# Designing a minibinder for a gamma carbonic anhydrase family protein

The target is a bacterial gamma carbonic anhydrase family protein.

Target sequence: MAIYEYDGQRPELHDSVYVAEDATVIGKVALGQGASVWPQAVLRGDNELIEIGAGSNVQEGAVLHTDPGFPLRVGNDVTIGHQVMLHGCQIGDGSLIGIQSVILNGAVIGKNCLVGAGSVVPEGKVYPDNSLILGVPAKVVRELTDESISSFHKNAHDYVERAQIHKRTLIRIA

Starting binder sequence: GLSDAERERRMARARERMEPRAAEAQRRVDAAGLDFEVEVAVVGDEDNRARGIATVFIVFEAPHEAYSQTFIYDLERERFL

Modelled complex:
Amino acid sequence: MAIYEYDGQRPELHDSVYVAEDATVIGKVALGQGASVWPQAVLRGDNELIEIGAGSNVQEGAVLHTDPGFPLRVGNDVTIGHQVMLHGCQIGDGSLIGIQSVILNGAVIGKNCLVGAGSVVPEGKVYPDNSLILGVPAKVVRELTDESISSFHKNAHDYVERAQIHKRTLIRIA
Amino acid sequence: GLSDAERERRMARARERMEPRAAEAQRRVDAAGLDFEVEVAVVGDEDNRARGIATVFIVFEAPHEAYSQTFIYDLERERFL
Repeated sequence: MAIYEYDGQRPELHDSVYVAEDATVIGKVALGQGASVWPQAVLRGDNELIEIGAGSNVQEGAVLHTDPGFPLRVGNDVTIGHQVMLHGCQIGDGSLIGIQSVILNGAVIGKNCLVGAGSVVPEGKVYPDNSLILGVPAKVVRELTDESISSFHKNAHDYVERAQIHKRTLIRIA
Repeated sequence: GLSDAERERRMARARERMEPRAAEAQRRVDAAGLDFEVEVAVVGDEDNRARGIATVFIVFEAPHEAYSQTFIYDLERERFL
């Protein structure tokens, strides 16, 4: 595992956390109960705190970083899709951040939102709860249905279970 | 400049003009066996400097993902750019 102390700051990981062998976690990073970090994800906590709430997953190739004055907070039961770029932003509980999207300093995504694949969320923009968010620059398109929101929550819960299987059974053979 | 009411009417016409393309996209995803629901969404720009345009999306939504095709509609000339 590539977990590093930086400038006297150590990542704080709950005992249940799964961190993939080839993920990188540096410095001021806090990972809550049941959180997971997947292959080739990078959490670089060399500025402000990066916090990942309980039951949240940071999928393959995602990059999380900050600038001074812009801590990064991911709430509980959040899915951070493949190759997502999060930079100094706030993500509300239960949200799903679609693959290859970009969320910039000071942006705030509410609870139970879907950020569509490939979207770019500009600095400082605030998006209300239960929103479908799409485009470059990202805009609120409409409110999400309860069915959609339940589906993201189930997806996040499924990732908690899958991460525990990886943690118990994944054996490097080459 | 356009009144709020006229702006809303022109956004509604933009939606109507895009609906045939969205219907065709729905048929194509169905024929391919893909589990997407296709719809049109029209979003006005909140910036006063861009009140003469609307963003028109063809939205493809599945349980865990969404994509879009994006079009810019000139509300003053009532045409896509």

The structures and changes in binding described here all come from computation, and none has been measured.

## The loop at positions 63 and 64 and the nearby strands

The first candidate carries P63N. In the starting design, which serves as the baseline, the binder's loop residue Pro63 makes a backbone hydrogen bond to Ser151 on a target helix. As for the effect of P63N, predicted binding is essentially unchanged. Asn63 gives up the hydrogen bond and only grazes Ser151 and Phe152, while the binder's Val43 gains contact with the target's Val141. The bond may contribute little, and the baseline stays.

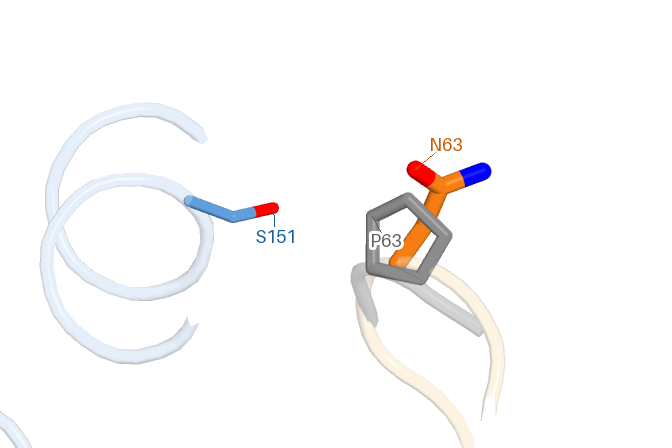
P63N beside the target's Ser151, with the old side chain in gray, the new one in orange and target residues in blue. Throughout, dashed lines are the polar contacts of just the one model drawn; the text follows the consensus of the predictions, so the two can differ.

P63K+S68D replaces the same proline along with Ser68, a third-strand residue that brushes the target's Leu134. Placed in the baseline, the pair leaves predicted binding about where it was. Lys63 keeps the backbone hydrogen bond and rests against Ser151, and Asp68 sits closer against Leu134. The target's Lys139 exchanges contact with the binder's Val43 for contact with Phe57. Neither new charge finds a salt-bridge partner, which may be why nothing is gained, and the pair is set aside.

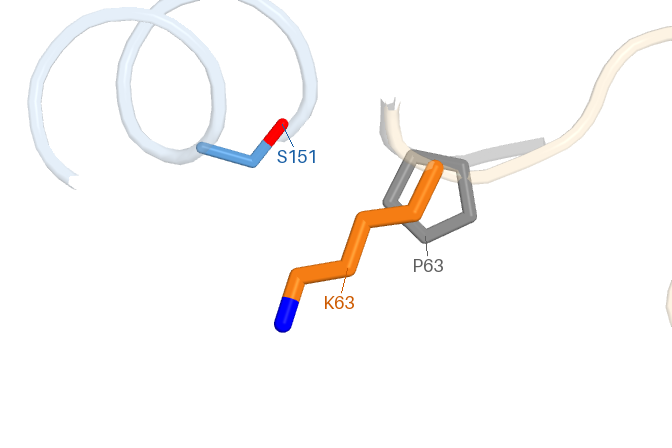
P63K shown with the target's Ser151.

A41F+E61W alters the first and second strands. Ala41 lightly touches the target's Val141, while Glu61 forms a salt bridge with Arg142 and a hydrogen bond with Ser148. This variant is predicted to show weaker binding than the baseline. Phe41 lies against Val141 and Arg142, and Trp61 reaches Leu132 and Leu144, but the glutamate's polar interactions are gone. The added hydrophobic contact probably fails to repay that loss, although either substitution could be responsible. Neither is kept.

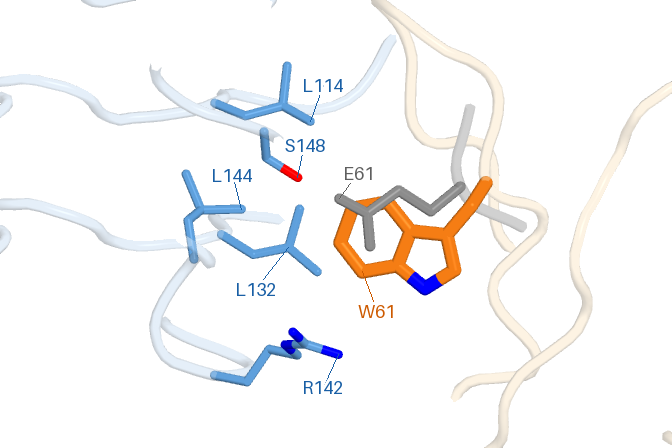
E61W among the target's Leu114, Leu132, Arg142, Leu144 and Ser148.

H64P changes the loop residue His64, which hydrogen bonds to the target's Ser151 and leans against both Ser151 and Asn155. With H64P, computed binding is about the same. Pro64 settles against Leu96 and Phe152 instead. The binder's Pro63 loses its backbone hydrogen bond, and Phe57 picks up Lys139. Nonpolar contact appears to make up for the lost polar contact without surpassing it, so His64 stays for the next comparison.

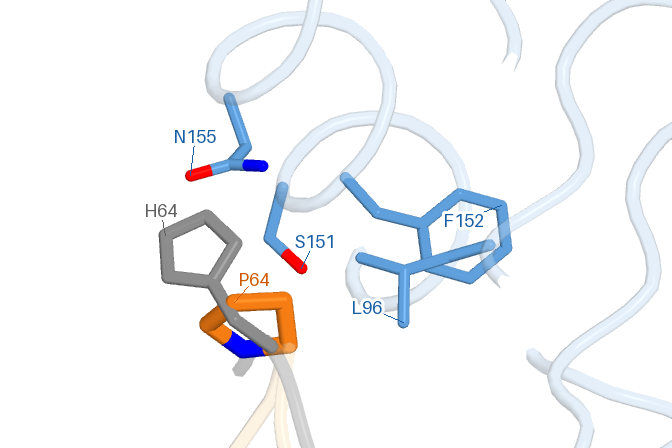
H64P with the target's Leu96, Ser151, Phe152 and Asn155.

H64N puts a small amide in place of that histidine, beside the target's Ser151 and Asn155. In the baseline, this substitution shifts predicted binding favorably, and by a large margin. Asn64 retains the hydrogen bond to Ser151 and the contacts with Ser151 and Asn155, and it also reaches Leu96. A compact polar side chain seems to combine the histidine's hydrogen bonding with the Leu96 contact available to proline. The changes at the binder's Pro63 and Phe57 repeat those seen with H64P, so they are unlikely to explain the gain. H64N enters the baseline.

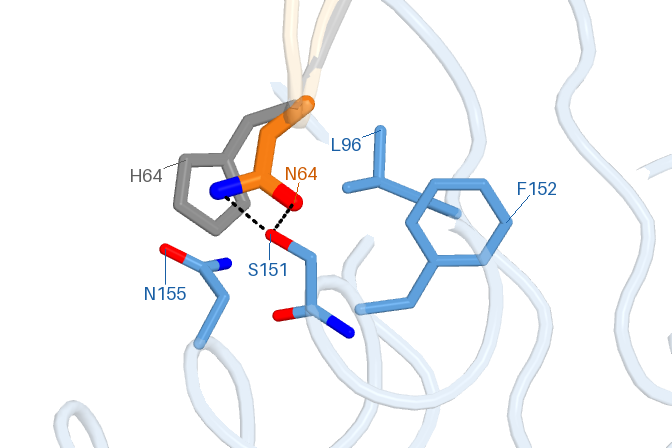
H64N with the target's Leu96, Ser151, Phe152 and Asn155.

## The third strand

E65M replaces Glu65, which has only glancing contact with the target's Leu114. The variant is expected to bind on par with the baseline. Met65 is just as loosely associated with Leu114, suggesting that a hydrophobic side chain here sits too far out to be usefully buried. The baseline is unchanged.

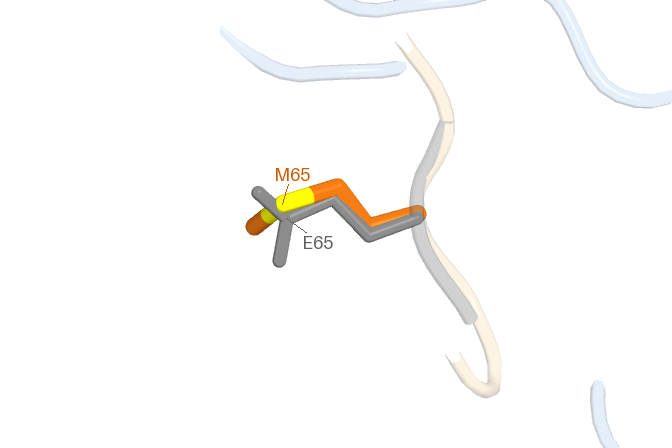
E65M, with no target residue near enough to be drawn.

Y67H changes Tyr67, which skims the target's Ala117 and Leu134. Predicted binding is largely unaffected by the exchange. His67 skims the same residues, so the choice between these rings probably matters little at the rim of the interface. Tyr67 is retained.

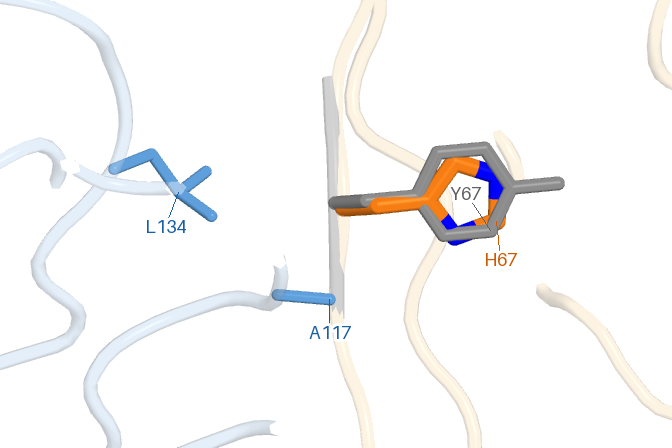
Y67H near the target's Ala117 and Leu134.

E65L returns to Glu65 and its faint contact with the target's Leu114. Introduced into the baseline, it leaves modelled binding roughly as it was. Leu65 brushes Ala117 as well as Leu114 but nestles against neither. As with methionine, the position seems too peripheral to reward hydrophobicity, and the substitution is not adopted.

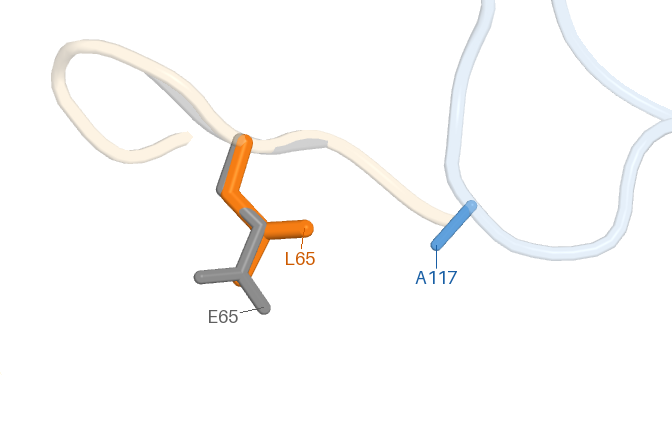
E65L near the target's Ala117.

## Position 64 and the surrounding sheet

N64R replaces Asn64, which contacts the target's Leu96, Ser151 and Asn155 and hydrogen bonds to Ser151. The variant is predicted to bind far more weakly than the baseline. Arg64 still hydrogen bonds to Ser151, including its backbone, and still touches Asn155. However, it loses Leu96 and brings a positive charge close to the target's Lys154, while the binder's Phe57 parts from Lys139. Charge repulsion and a poorer fit for the long side chain are plausible causes. Asn64 stays.

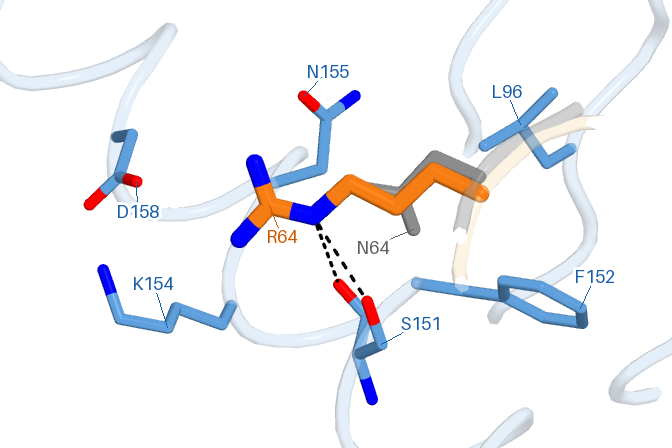
N64R with the target's Leu96, Ser151, Phe152, Lys154, Asn155 and Asp158.

V59K+N64Q changes Val59, a second-strand residue resting on the target's Leu134, together with Asn64 at the site formed by Leu96, Ser151 and Asn155. For this pair, predicted binding suffers. Lys59 touches Leu134 and Val141 but places its charge near Arg142, which loses its salt bridge with the binder's Glu39. Gln64 keeps the Ser151 hydrogen bond and the Asn155 contact but misses Leu96.

Farther away, the binder's Asp47 forms a salt bridge with Lys125, and Asp45 and Asn48 gain contacts with Lys139 as Thr55 leaves it. Repulsion at 59, the longer amide at 64, or both could outweigh these additions. The pair is dropped.

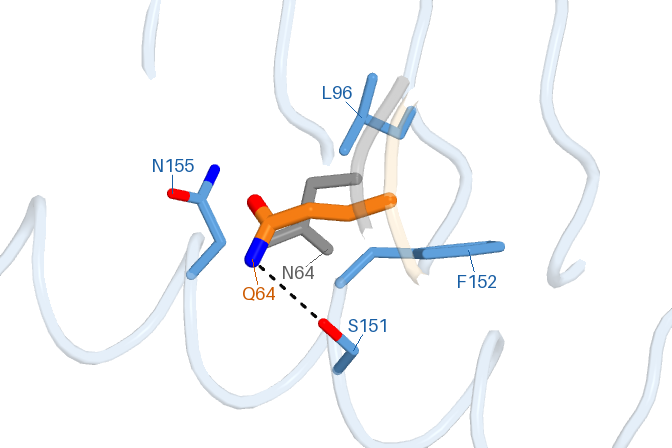
N64Q with the target's Leu96, Ser151, Phe152 and Asn155.

E65M+E78D combines a substitution at Glu65, in light contact with the target's Leu114, with one at Glu78, a fourth-strand residue with no consistent target contact. Together in the baseline, they shift predicted binding favorably. Met65 still only grazes Leu114, and Asp78 makes no lasting contact. The target's Lys139 now lies against the binder's Asp45 and no longer against Phe57.

These contacts do not explain the improvement. E65M alone makes no clear difference, which points to E78D or to the combination, but E78D is not tested separately. Both substitutions join H64N in the baseline.

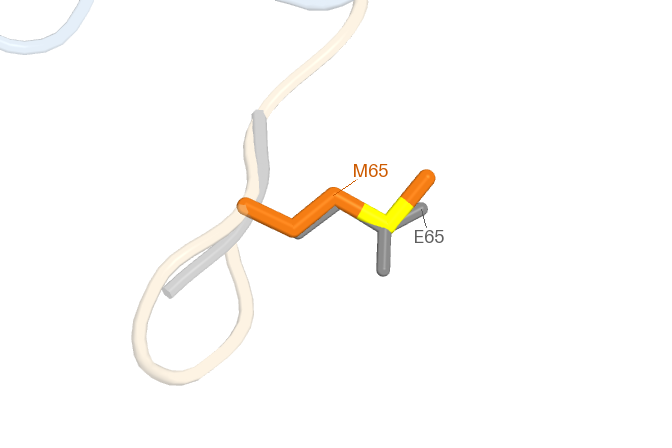
E65M, which has no target residue within drawing range.

## Contacts along the target's strands and helix

N48A+F57V shortens two side chains. Asn48, in the binder's second helix, brushes the target's Lys139, and Phe57, on the second strand, covers Leu134 and Val141. This variant is expected to bind much more weakly than the baseline. Ala48 has no persistent target contact, and Val57 reaches only Val141, although the binder's Ser68 now meets Leu134. Losing the aromatic ring over this hydrophobic patch is the likelier cause, but a contribution from N48A cannot be excluded. Neither substitution is carried forward.

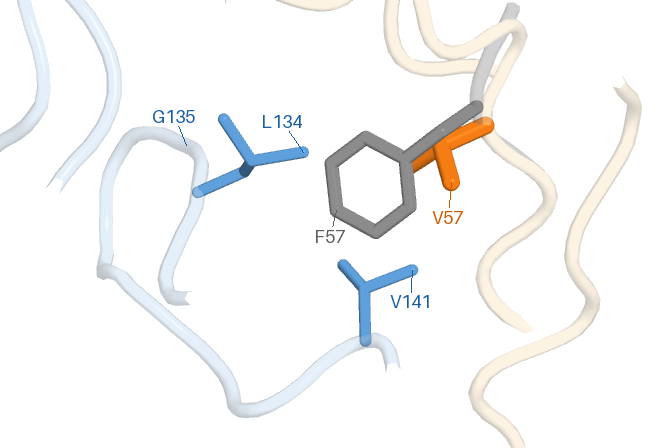
F57V with the target's Leu134, Gly135 and Val141.

E19Q+N64H changes Glu19, a first-helix residue with no regular target contact, and restores histidine at 64. In the current baseline, Asn64 touches the target's Leu96, Ser151 and Asn155, and hydrogen bonds to both Ser151 and the backbone of Phe152. With this pair, predicted binding suffers greatly.

Gln19 likewise stays clear of the target, and His64 only skims the site, without the asparagine's hydrogen bonds. The binder's Pro63 regains its backbone bond to Ser151, while Asp45 loses its close fit against Lys139. E19Q is not isolated, but the result agrees with the earlier preference for asparagine over histidine. The baseline holds.

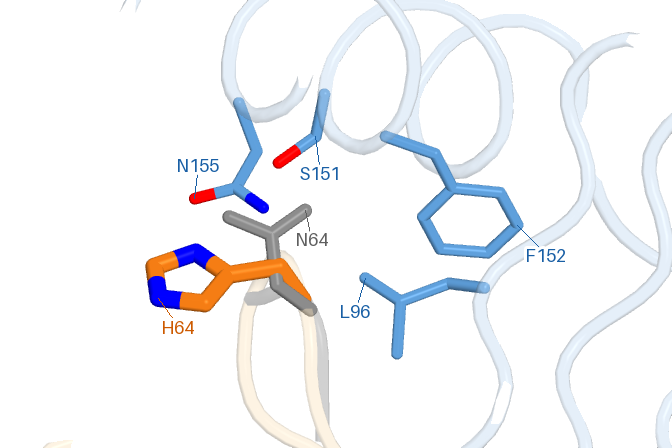
N64H with the target's Leu96, Ser151, Phe152 and Asn155.

A66D replaces Ala66 on the third strand, whose backbone hydrogen bonds to the backbone of the target's Ala117. Added to the baseline, it shifts computed binding sharply for the worse. The backbone bond survives, but Asp66 presses against Leu114 and Leu132. A carboxylate between leucines probably sheds water without gaining a polar partner. The binder's Asn64 also loses its bond to Phe152, and Asp45 loosens from Lys139, although Val43 gains Val141. Ala66 is kept.

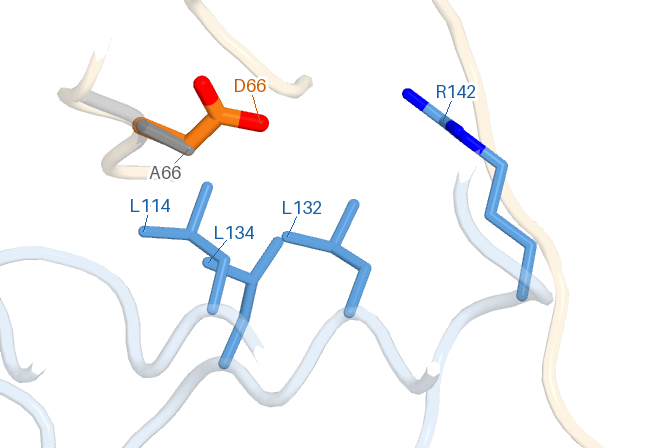
A66D among the target's Leu114, Leu132, Leu134 and Arg142.

F57W+N64F enlarges Phe57, which lies over the target's Leu134 and Val141, and Asn64, which touches Leu96 and Asn155 and hydrogen bonds to Ser151 and Phe152. The variant is expected to show far weaker binding than the baseline. The complex cannot be modelled reliably, so no new contacts can be assigned. Crowding at either position or the loss of the amide's hydrogen bonds could be responsible. The pair is not retained.

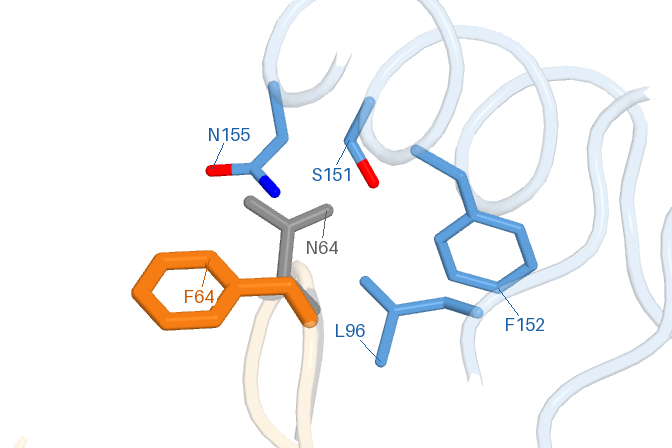
N64F with the target's Leu96, Ser151, Phe152 and Asn155.

N64P replaces Asn64 alone, with its hydrogen bonds to the target's Ser151 and Phe152 and its contacts with Leu96 and Asn155. In this case, predicted binding declines. Pro64 sits against Leu96, Phe152 and Asn155, and the binder's Glu61 and Pro63 gain contacts with Ser148, but proline's side chain cannot hydrogen bond. This fits its earlier tie with histidine: nonpolar contact alone appears to fall short of what asparagine provides. Asn64 remains.

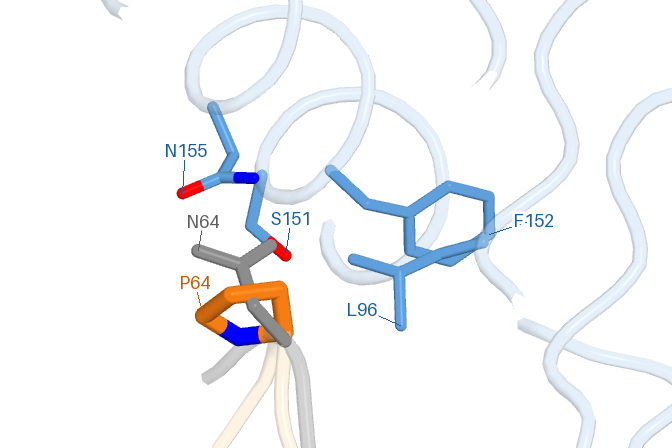
N64P with the target's Leu96, Ser151, Phe152 and Asn155.

## The resulting complex

The best design carries H64N+E65M+E78D. It is predicted to bind far better than the starting design, and its interface is modelled with confidence.

Final binder sequence: GLSDAERERRMARARERMEPRAAEAQRRVDAAGLDFEVEVAVVGDEDNRARGIATVFIVFEAPNMAYSQTFIYDLERDRFL

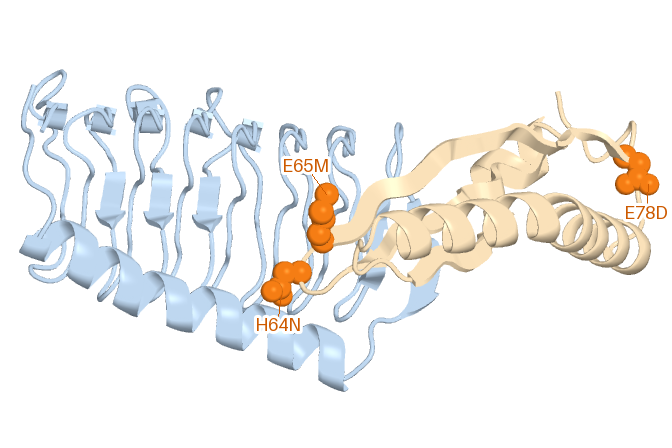
The whole final complex, with the target in pale blue, the binder in pale orange and the side chains that differ from the start as orange spheres.

## What this target wants from a binder

The predictions most clearly favor a compact, neutral, hydrogen-bonding side chain at binder position 64. Asparagine there touches the target's Leu96 and Asn155 while bonding to Ser151 and the backbone of Phe152. Histidine, proline and arginine all do less well, as do the paired candidates containing glutamine or phenylalanine.

Along the sheet, the predictions favor keeping Phe57 over the target's Leu134 and Val141, Val59 against Leu134, and a small nonpolar Ala66 where the backbone bonds to Ala117. Acidic residues complement the nearby positive charges: the binder's Glu39 and Glu61 pair with Arg142, Asp45 with Lys139, and Asp47 with Lys125. Val43 adds nonpolar contact with Lys139. The support for Phe57, Val59 and Glu61 comes from paired substitutions, and positions 39, 43, 45 and 47 are not varied.

Binder positions 63, 65, 67 and 68 tolerate the substitutions tried, and Met65 with Asp78 is favored as a pair for reasons the contacts leave open. The predictions argue against placing positive charge near the target's Lys154 or Arg142, burying a carboxylate between Leu114 and Leu132, shrinking the side chain at 57, or trading the polar contacts at 61 and 64 for hydrophobic bulk.